Biochemist: An arginine sits in the middle of this site, with acidic residues a helical turn away on either side. It belongs to a DUF1090 domain-containing protein from Enterobacterales, and the binder is an antibody Fv.

The target sequence is: MKKIILLTSLLMVLGSAQAAEPATGCSAKRAEVVEQIKYADAHGNSSQKAGLEKALKEIDQHCTNEGLLADRQQRVSEKQAKVAEREADLREAQASGNSKKIAKQQKKLDSANEELKDAQAQLSK

The starting design is: VH: QVQLVQSGAEVKKPGASVKVSCKASGYTFNLDDIHWVRQAPGQGLEWMGVIDIELVTAKYNEKFRGKATMTSDTSASTAYMELSSLRSDDTAVYYCARESQFDDHLLYWGQGTTVTVSS VL: DIVMTQSPSTLSASVGDRVTITCKASQDIDDFLAWYQQKPGKAPKLLISDDNQPQSGVPSRFSGSGSGTEFTLTISSLQPDDFATYFCQQGVSLPYTFGQGTKLEIK

The predicted pose of the binder on its target:
């Protein structure tokens, strides 16, 4: 539980669009930043709004769906490596027979699996 | 190898602002968060906040909300922290830091940026 | 916020001594506890993560133990390079919080 993950809502309008996927990749990232700008503006957070507007400009200038997917795939790979390390740690604890070590390593593996799940979920967003 | 290199020392007058930079190298910048930690002279460490580079979302320690603004420039692999309406008690060393891939603790630290606020 | 309380605030010791620094958390943090060493004019250096996992290159004389709310850092045989300030830090929830520090001085 070390990161805050913003939930985004995706609305599908049946029968109205011939566009590709609604709000994924760079478009979804852009839309989320636009929503954050609106929130910052509504709460008078001018410094935060200015920072978000710069981020929006960087998205418009530099974001590509291929690059974003590659970055997200790399993050999944890194979380898979963490899960593998935690699985090896759990096997070592199990071989020791120490119930406290086993419980500790199980908690760490569970946390790593949640991180992997979250990273995998980003692949479609 | 991961490195975080910060901008140089700053001397400012009360009421001014300062923008500290933290240039990252040795990893894919937008895959990891950048944390900011301050240390007033002779004092301990205070966590100020974190920016999620991919989501472009910052979370602040409430003590520093409105004082600090965390931003980034992905094309320059650089994170920034701007301090506004400086007061003498904002005098401190400001560090950027990054977590380890395998541990949820701050492994990589910048060298620190001294900000001095005096009349 | 989770309050981290270190003791002692200052510790005087000689080369070769065994020293122990304690850190208490105001609530259960499992093993999400890190120890940092900081020398004057330098950034903090992570020594131990997850309570008892030393970082690469950290001498074996440094060890961590504990769980839940009480943690210790032990230096089994103090060396001249070890005189510094030590901080614990909880990493279970934001805001991350540090202990106030323990300054380890030469006696």
């Amino acid at each position: 539980m070390k990161k805050i993950i913003l939930l985004t809502s995706l609305l599908m309008v049946l029968g109205s669009a011939q566009a590709a996927e609604p709000a994924t990749g760079c478009s979804a990232k852009r839309a989320e930043v636009v929503e954050q700008i609106k929130y910052a503006d509504a709460h008078g957070n001018s410094s935060q709004k200015a920072g978000l507007e710069k981020a929006l400009k960087e998205i418009d200038q530099h974001c590509t769906n291929e690059g974003l997917l590659a970055d997200r795939q790399q993050r999944v790979s890194e979380k898979q490596a963490k899960v593998a390390e935690r699985e090896a740690d759990l096997r070592e604890a199990q071989a020791s027979g120490n119930s406290k070590k086993i419980a500790k390593q199980q908690k760490k593996l569970d946390s790593a699996n949640e991180e992997l799940k979250d990273a995998q979920a980003q692949l479609s967003k | 190898q991961v490195q975080l290199v910060q901008s140089g020392a700053e001397v400012k007058k009360p009421g001014a602002s300062v923008k500290v930079s933290c240039k990252a190298s040795g990893y894919t910048f937008n895959l990891d968060d950048i944390h900011w930690v301050r240390q007033a002279p002779g004092q301990g460490l205070e966590w100020m906040g974190v920016i999620d580079i991919e989501l472009v979302t910052a979370k602040y320690n409430e003590k520093f909300r409105g004082k600090a603004t965390m931003t980034s420039d992905t094309s320059a692999s650089t994170a920034y922290m701007e301090l506004s309406s400086l007061r003498s008690d904002d005098t401190a060393v400001y560090y950027c830091a990054r977590e380890s891939q395998f541990d949820d603790h701050l492994l990589y630290w910048g060298q620190g940026t001294t900000v001095t606020v005096s009349s | 916020d989770i309050v981290m309380t270190q003791s002692p605030s200052t510790l005087s010791a000689s080369v070769g001594d065994r020293v122990t620094i304690t850190c208490k958390a105001s609530q259960d943090i499992d093993d999400f506890l890190a120890w940092y060493q900081q020398k004057p004019g330098k950034a903090p250096k992570l020594l131990i993560s997850d309570d008892n996992q030393p970082q690469s290159g950290v001498p074996s004389r440094f060890s961590g133990s504990g769980s839940g709310t009480e943690f210790t850092l032990t230096i089994s045989s103090l060396q001249p390079d070890d005189f510094a300030t030590y901080f614990c830090q909880q990493g279970v929830s934001l805001p991350y919080t540090f202990g106030q520090g323990t300054k380890l001085e030469i006696k």

Structural biologist: All the structures and binding effects here are computed, and it would take experiments to confirm them. H: and L: mark the binder's heavy and light chains, each numbered sequentially, while target residues have no prefix.

Biochemist: In the first round, does the antibody bind better with H:D104->I?

Structural biologist: No, it is predicted to bind worse. This CDR-H3 aspartate forms a salt bridge with K82, although it also lies near the like-charged E115. The variant cannot be placed reliably on the target, so I can only infer that losing the bridge costs more than easing the repulsion saves.

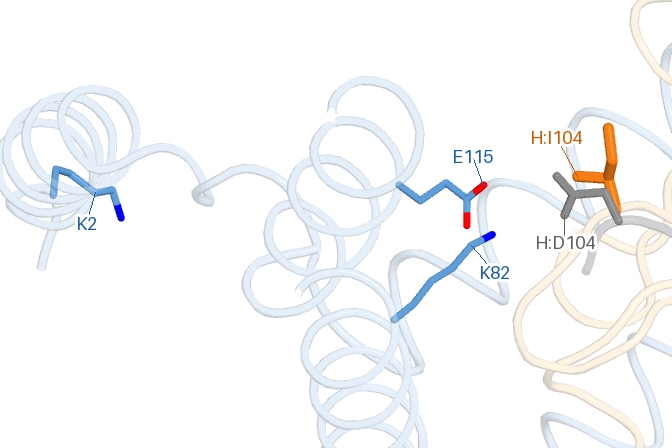
H:D104->I beside target K2, K82 and E115, with the old side chain gray, the new one orange and target residues blue. Only one of the repeated predictions is pictured each time, with dashes for its possible hydrogen bonds; some don't hold up in repeat predictions, and the text doesn't count them.

Biochemist: What would you expect H:L31->G, H:D104->F and L:D31->S together to do to binding strength?

Structural biologist: Probably weaken it. In the starting design, H:L31 in CDR-H1 rests against D71 and Q74, and L:D31 in CDR-L1 pairs with K104. Glycine has no side chain to pack, and the other mutations remove the charges facing K82 and K104. No dependable pose emerges, and the blame cannot be divided.

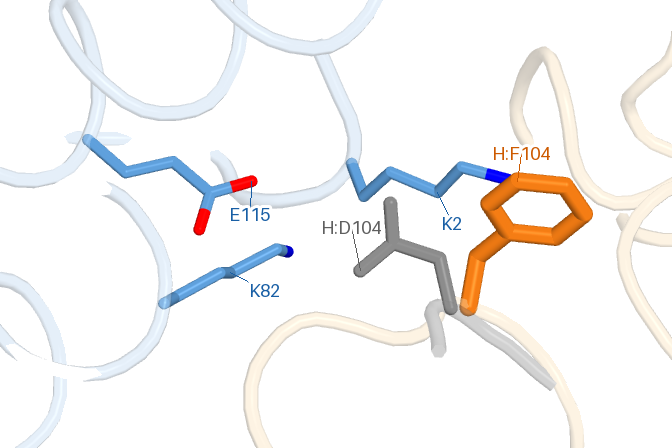
H:D104->F near target K2, K82 and E115, with the variant laid onto the earlier design's pose.

Biochemist: Help me understand how H:E54->R affects recognition of the target.

Structural biologist: Predicted recognition suffers. H:E54 in CDR-H2 has a salt bridge with R72 and a backbone hydrogen bond with K29. The new contacts are uncertain, but reversing the charge would plausibly turn attraction into repulsion in this basic patch.

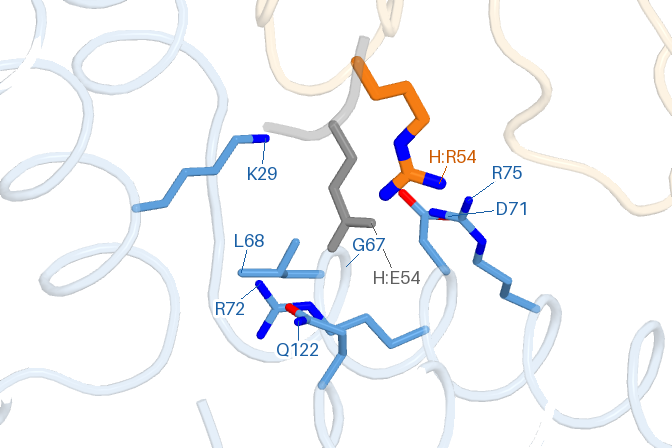
H:E54->R overlaid on the earlier design's pose, among target residues including K29, D71, R72 and R75.

Biochemist: How does L:D31->T affect the thermodynamic favourability of binding?

Structural biologist: It goes down in the prediction. The aspartate lies against K104 and pairs with its charge. Threonine is similar in size but neutral, so the missing salt bridge is a likely cause, though there is no trustworthy pose to check.

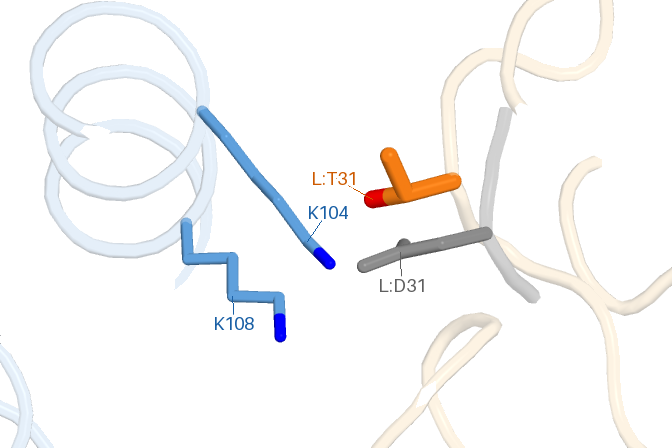
L:D31->T beside target K104 and K108.

Biochemist: Do H:K59->T, H:F102->V and L:D51->Y compromise binding relative to the running best?

Structural biologist: Yes, they are expected to, so the starting design remains the running best. There, H:K59 in CDR-H2 touches I4, H:F102 in CDR-H3 lies across A81, K82 and E85, and L:D51 in CDR-L2 just grazes K104. The variant's placement is unresolved, and this round cannot single out a culprit.

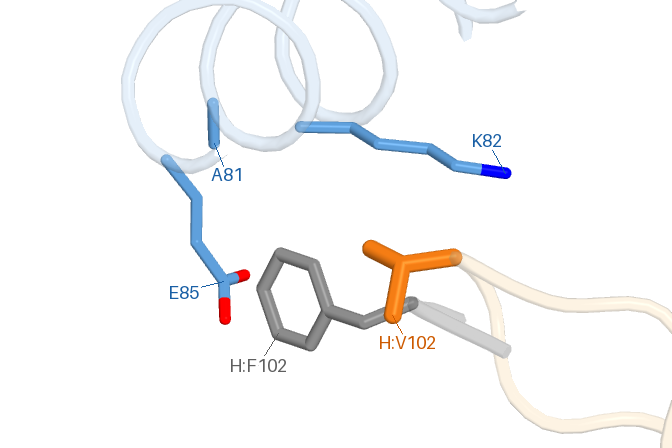
H:F102->V near target A81, K82 and E85, with the variant superimposed on the earlier design's pose.

Biochemist: Would H:T28->N tighten or loosen the grip?

Structural biologist: Tighten it, by a large predicted margin. The CDR-H1 threonine hydrogen-bonds to Q74, whereas asparagine reaches both Q74 and D71. Its amide can donate and accept hydrogen bonds, which probably suits these neighbours on the helix. Elsewhere, framework H:T74 gains a hydrogen bond to E58. This becomes the running best.

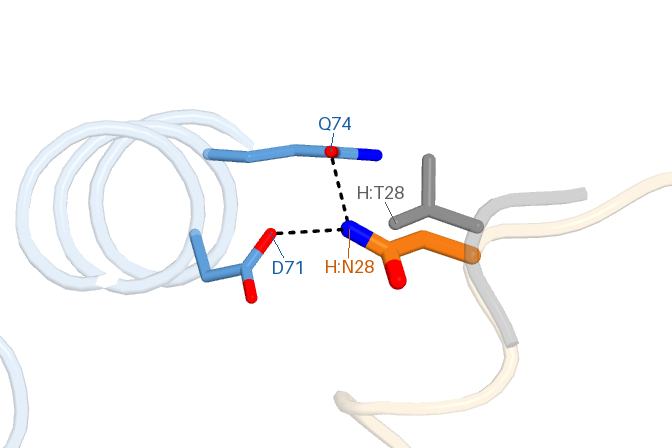
H:T28->N beside target D71 and Q74.

Biochemist: Does that design bind better with H:L31->E?

Structural biologist: No, the prediction is far worse, and leucine stays. It now nestles against D71, Q74 and R75, with a backbone hydrogen bond to R75. Glutamate might seem a partner for that arginine, but D71 and E78 are nearby. Repulsion and lost nonpolar packing are plausible explanations, without a reliable pose to confirm either.

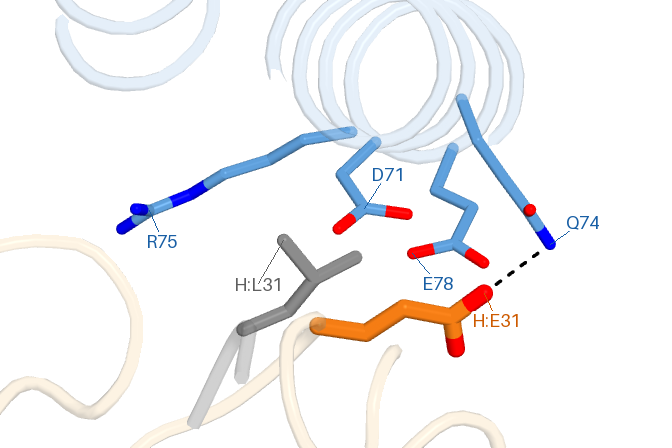
H:L31->E among target D71, Q74, R75 and E78.

Biochemist: What, if anything, would H:F102->V alone do to binding strength?

Structural biologist: Probably nothing. Valine gives up the ring's contact with A81, K82 and E85 but keeps the backbone hydrogen bond to R86. Meanwhile, L:D30 settles against K107 and H:Q101 loses its packing with E78. The ring seems dispensable in this setting, but the mutation is not carried forward.

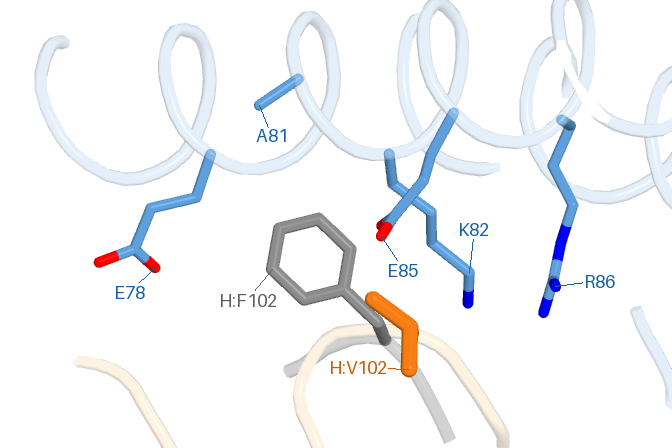
H:F102->V beside target E78, A81, K82, E85 and R86.

Biochemist: What happens to recognition with H:N28->Y, H:T57->H and L:D50->Y?

Structural biologist: It suffers in the model. H:Y28 still hydrogen-bonds to D71 and leans on it, but loses the bond to Q74. In CDR-L2, L:Y50 stays against K108 without the aspartate's salt bridge or its backbone hydrogen bond to K104. H:H57 in CDR-H2 only brushes Q36, as threonine does. Nearby, H:N30 loses its hydrogen bond to D71, and H:L31 its packing with R75. The lost polar contacts probably matter, though no mutation is isolated.

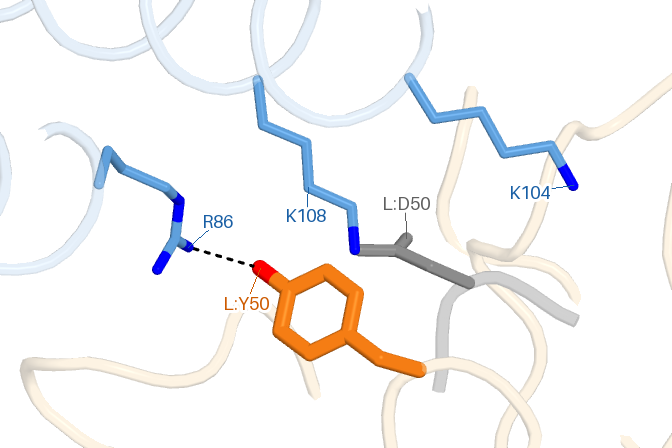
L:D50->Y beside target R86, K104 and K108.

Biochemist: How is the favourability of binding affected by H:E54->D, H:F102->Q and L:N52->Y?

Structural biologist: It is computed to be essentially unaffected, so the running best stands. H:D54 keeps the salt bridges that glutamate now makes with R72 and R75, and adds K29. H:Q102 retains only the backbone bond to R86, while H:Q101 gains a hydrogen bond to E78. In CDR-L2, L:Y52 trades a hydrogen bond with K104 for a glancing touch. Gains and losses may cancel.

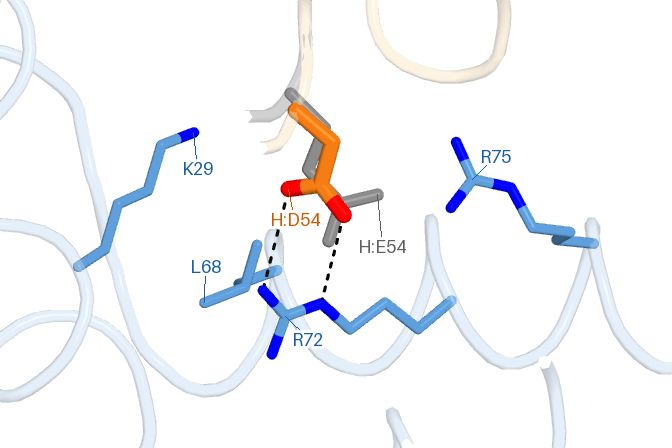
H:E54->D among target K29, L68, R72 and R75.

Biochemist: Do H:L31->I, H:F102->H and L:F32->E compromise binding?

Structural biologist: No, they are a predicted improvement, and all are carried forward. Isoleucine preserves leucine's contacts with D71, Q74 and R75. Histidine lets go of A81 and K82 but adds a hydrogen bond to E85, keeping the backbone bond to R86. In CDR-L1, neither L:F32 nor L:E32 touches the target consistently. The contacts do not establish which mutation helps.

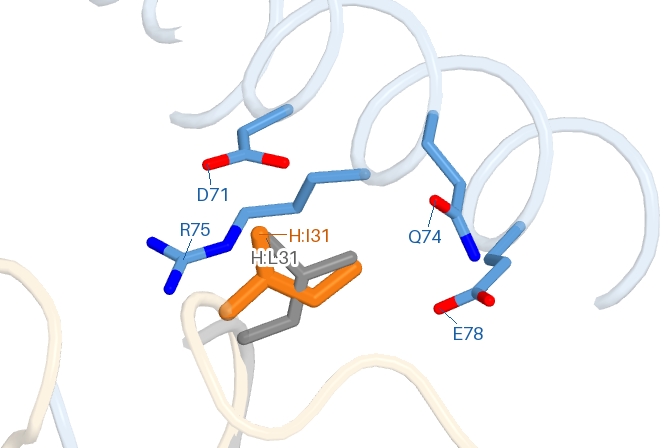
H:L31->I among target D71, Q74, R75 and E78.

Biochemist: Would H:D33->E tighten or loosen the grip?

Structural biologist: Tighten it, according to the prediction, and it joins the running best. This CDR-H1 aspartate has no lasting target contact, whereas glutamate forms a salt bridge with R75. The extra methylene probably brings the same charge within reach. The gain comes despite H:I31 losing its backbone hydrogen bond to R75.

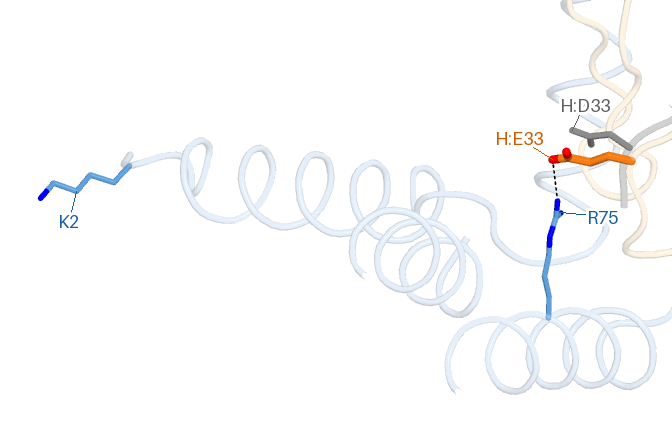
H:D33->E beside target K2 and R75.

Biochemist: Does the antibody bind better with H:L55->R, H:H102->F and H:D103->Y?

Structural biologist: Yes, predicted binding is better, and these are kept. In CDR-H2, H:L55 only skims Q36 and Q122. Arginine forms a salt bridge with D118 and lies along Q122, hydrogen-bonding to it, despite the like-charged R75 nearby. In CDR-H3, H:D103 hardly meets R86, while tyrosine rests on it and hydrogen-bonds to both E85 and R86. The restored H:F102 covers A81 and K82 again but gives up histidine's bond to E85.

H:E54 also rearranges, losing its R75 bridge while gaining packing with L68 and R72 and a hydrogen bond to Q122. Engaging nearly idle positions probably helps, but the credit belongs to the set.

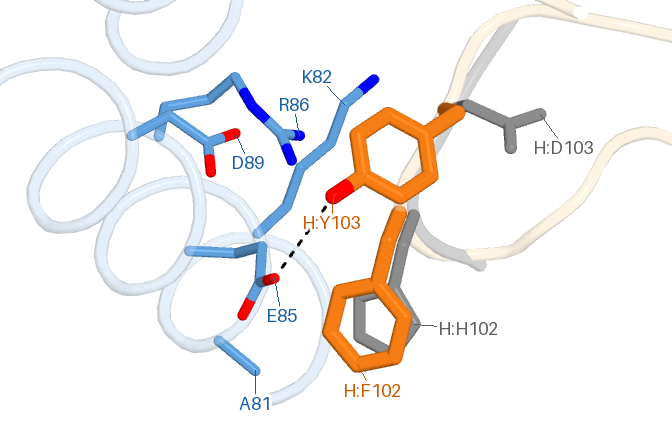
H:H102->F and H:D103->Y beside target A81, K82, E85, R86 and D89.

Biochemist: What would you expect from H:D32->S, H:R55->K and L:D30->F?

Structural biologist: Probably no real change in binding strength, so none is kept. In CDR-H1, H:S32 drops a faint contact with R75. H:K55 still touches Q122 but loses that hydrogen bond and the D118 bridge, and L:F30 in CDR-L1 loses the bridge to K107. In possible compensation, the close approach of like charges at R75 disappears and H:E54 pairs with K29.

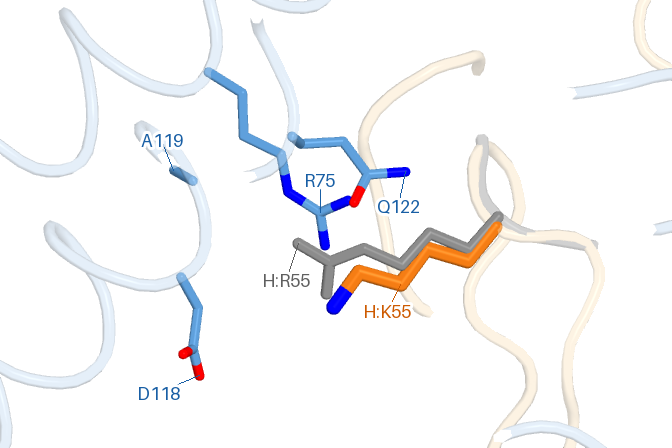
H:R55->K beside target R75, D118, A119 and Q122.

Biochemist: Which design comes out best overall?

Structural biologist: The one from round thirteen, which is predicted to bind far better than the start and has a confidently modelled interface. It carries H:T28->N, H:L31->I, H:D33->E, H:L55->R, H:D103->Y and L:F32->E.

Its sequence is: VH: QVQLVQSGAEVKKPGASVKVSCKASGYNFNIDEIHWVRQAPGQGLEWMGVIDIERVTAKYNEKFRGKATMTSDTSASTAYMELSSLRSDDTAVYYCARESQFYDHLLYWGQGTTVTVSS VL: DIVMTQSPSTLSASVGDRVTITCKASQDIDDELAWYQQKPGKAPKLLISDDNQPQSGVPSRFSGSGSGTEFTLTISSLQPDDFATYFCQQGVSLPYTFGQGTKLEIK

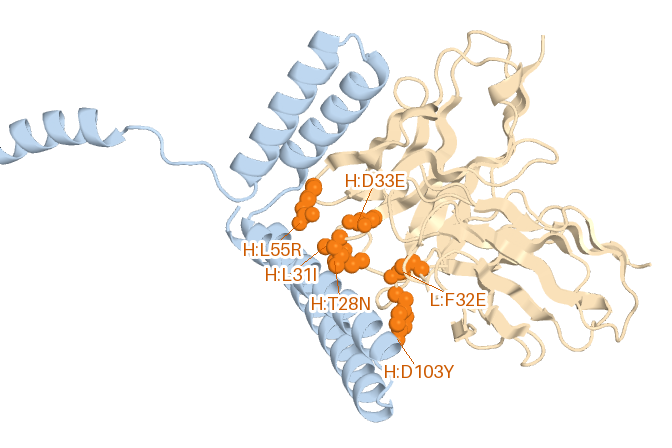
The whole final complex, with the target pale blue, the binder pale orange and side chains that differ from the start as orange spheres.

Biochemist: So what does this target want from a binder?

Structural biologist: The predictions favor charges and hydrogen-bonding groups that reach their partners on its helices. The clearest cases are the amide of H:N28, spanning D71 and Q74, and the longer acid H:E33, meeting the central arginine, R75. Between them, a branched nonpolar residue such as H:L31 or H:I31 fits.

They also favor acids opposite basic residues: H:E54, or possibly aspartate, at R72, H:D104 at K82, L:D31 near K104, and L:D50 at K108, which L:E32 also reaches in the final model. H:R55 and H:Y103 extend the interface to D118, Q122, E85 and R86, though their support comes from combined mutations. H:F102 is more forgiving, perhaps because its bond to R86 involves backbone.

What they discourage is neutralising H:D104 or L:D31, reversing the charge of H:E54, or replacing H:L31 with an acid, where R75 comes flanked by the target's own negative charges.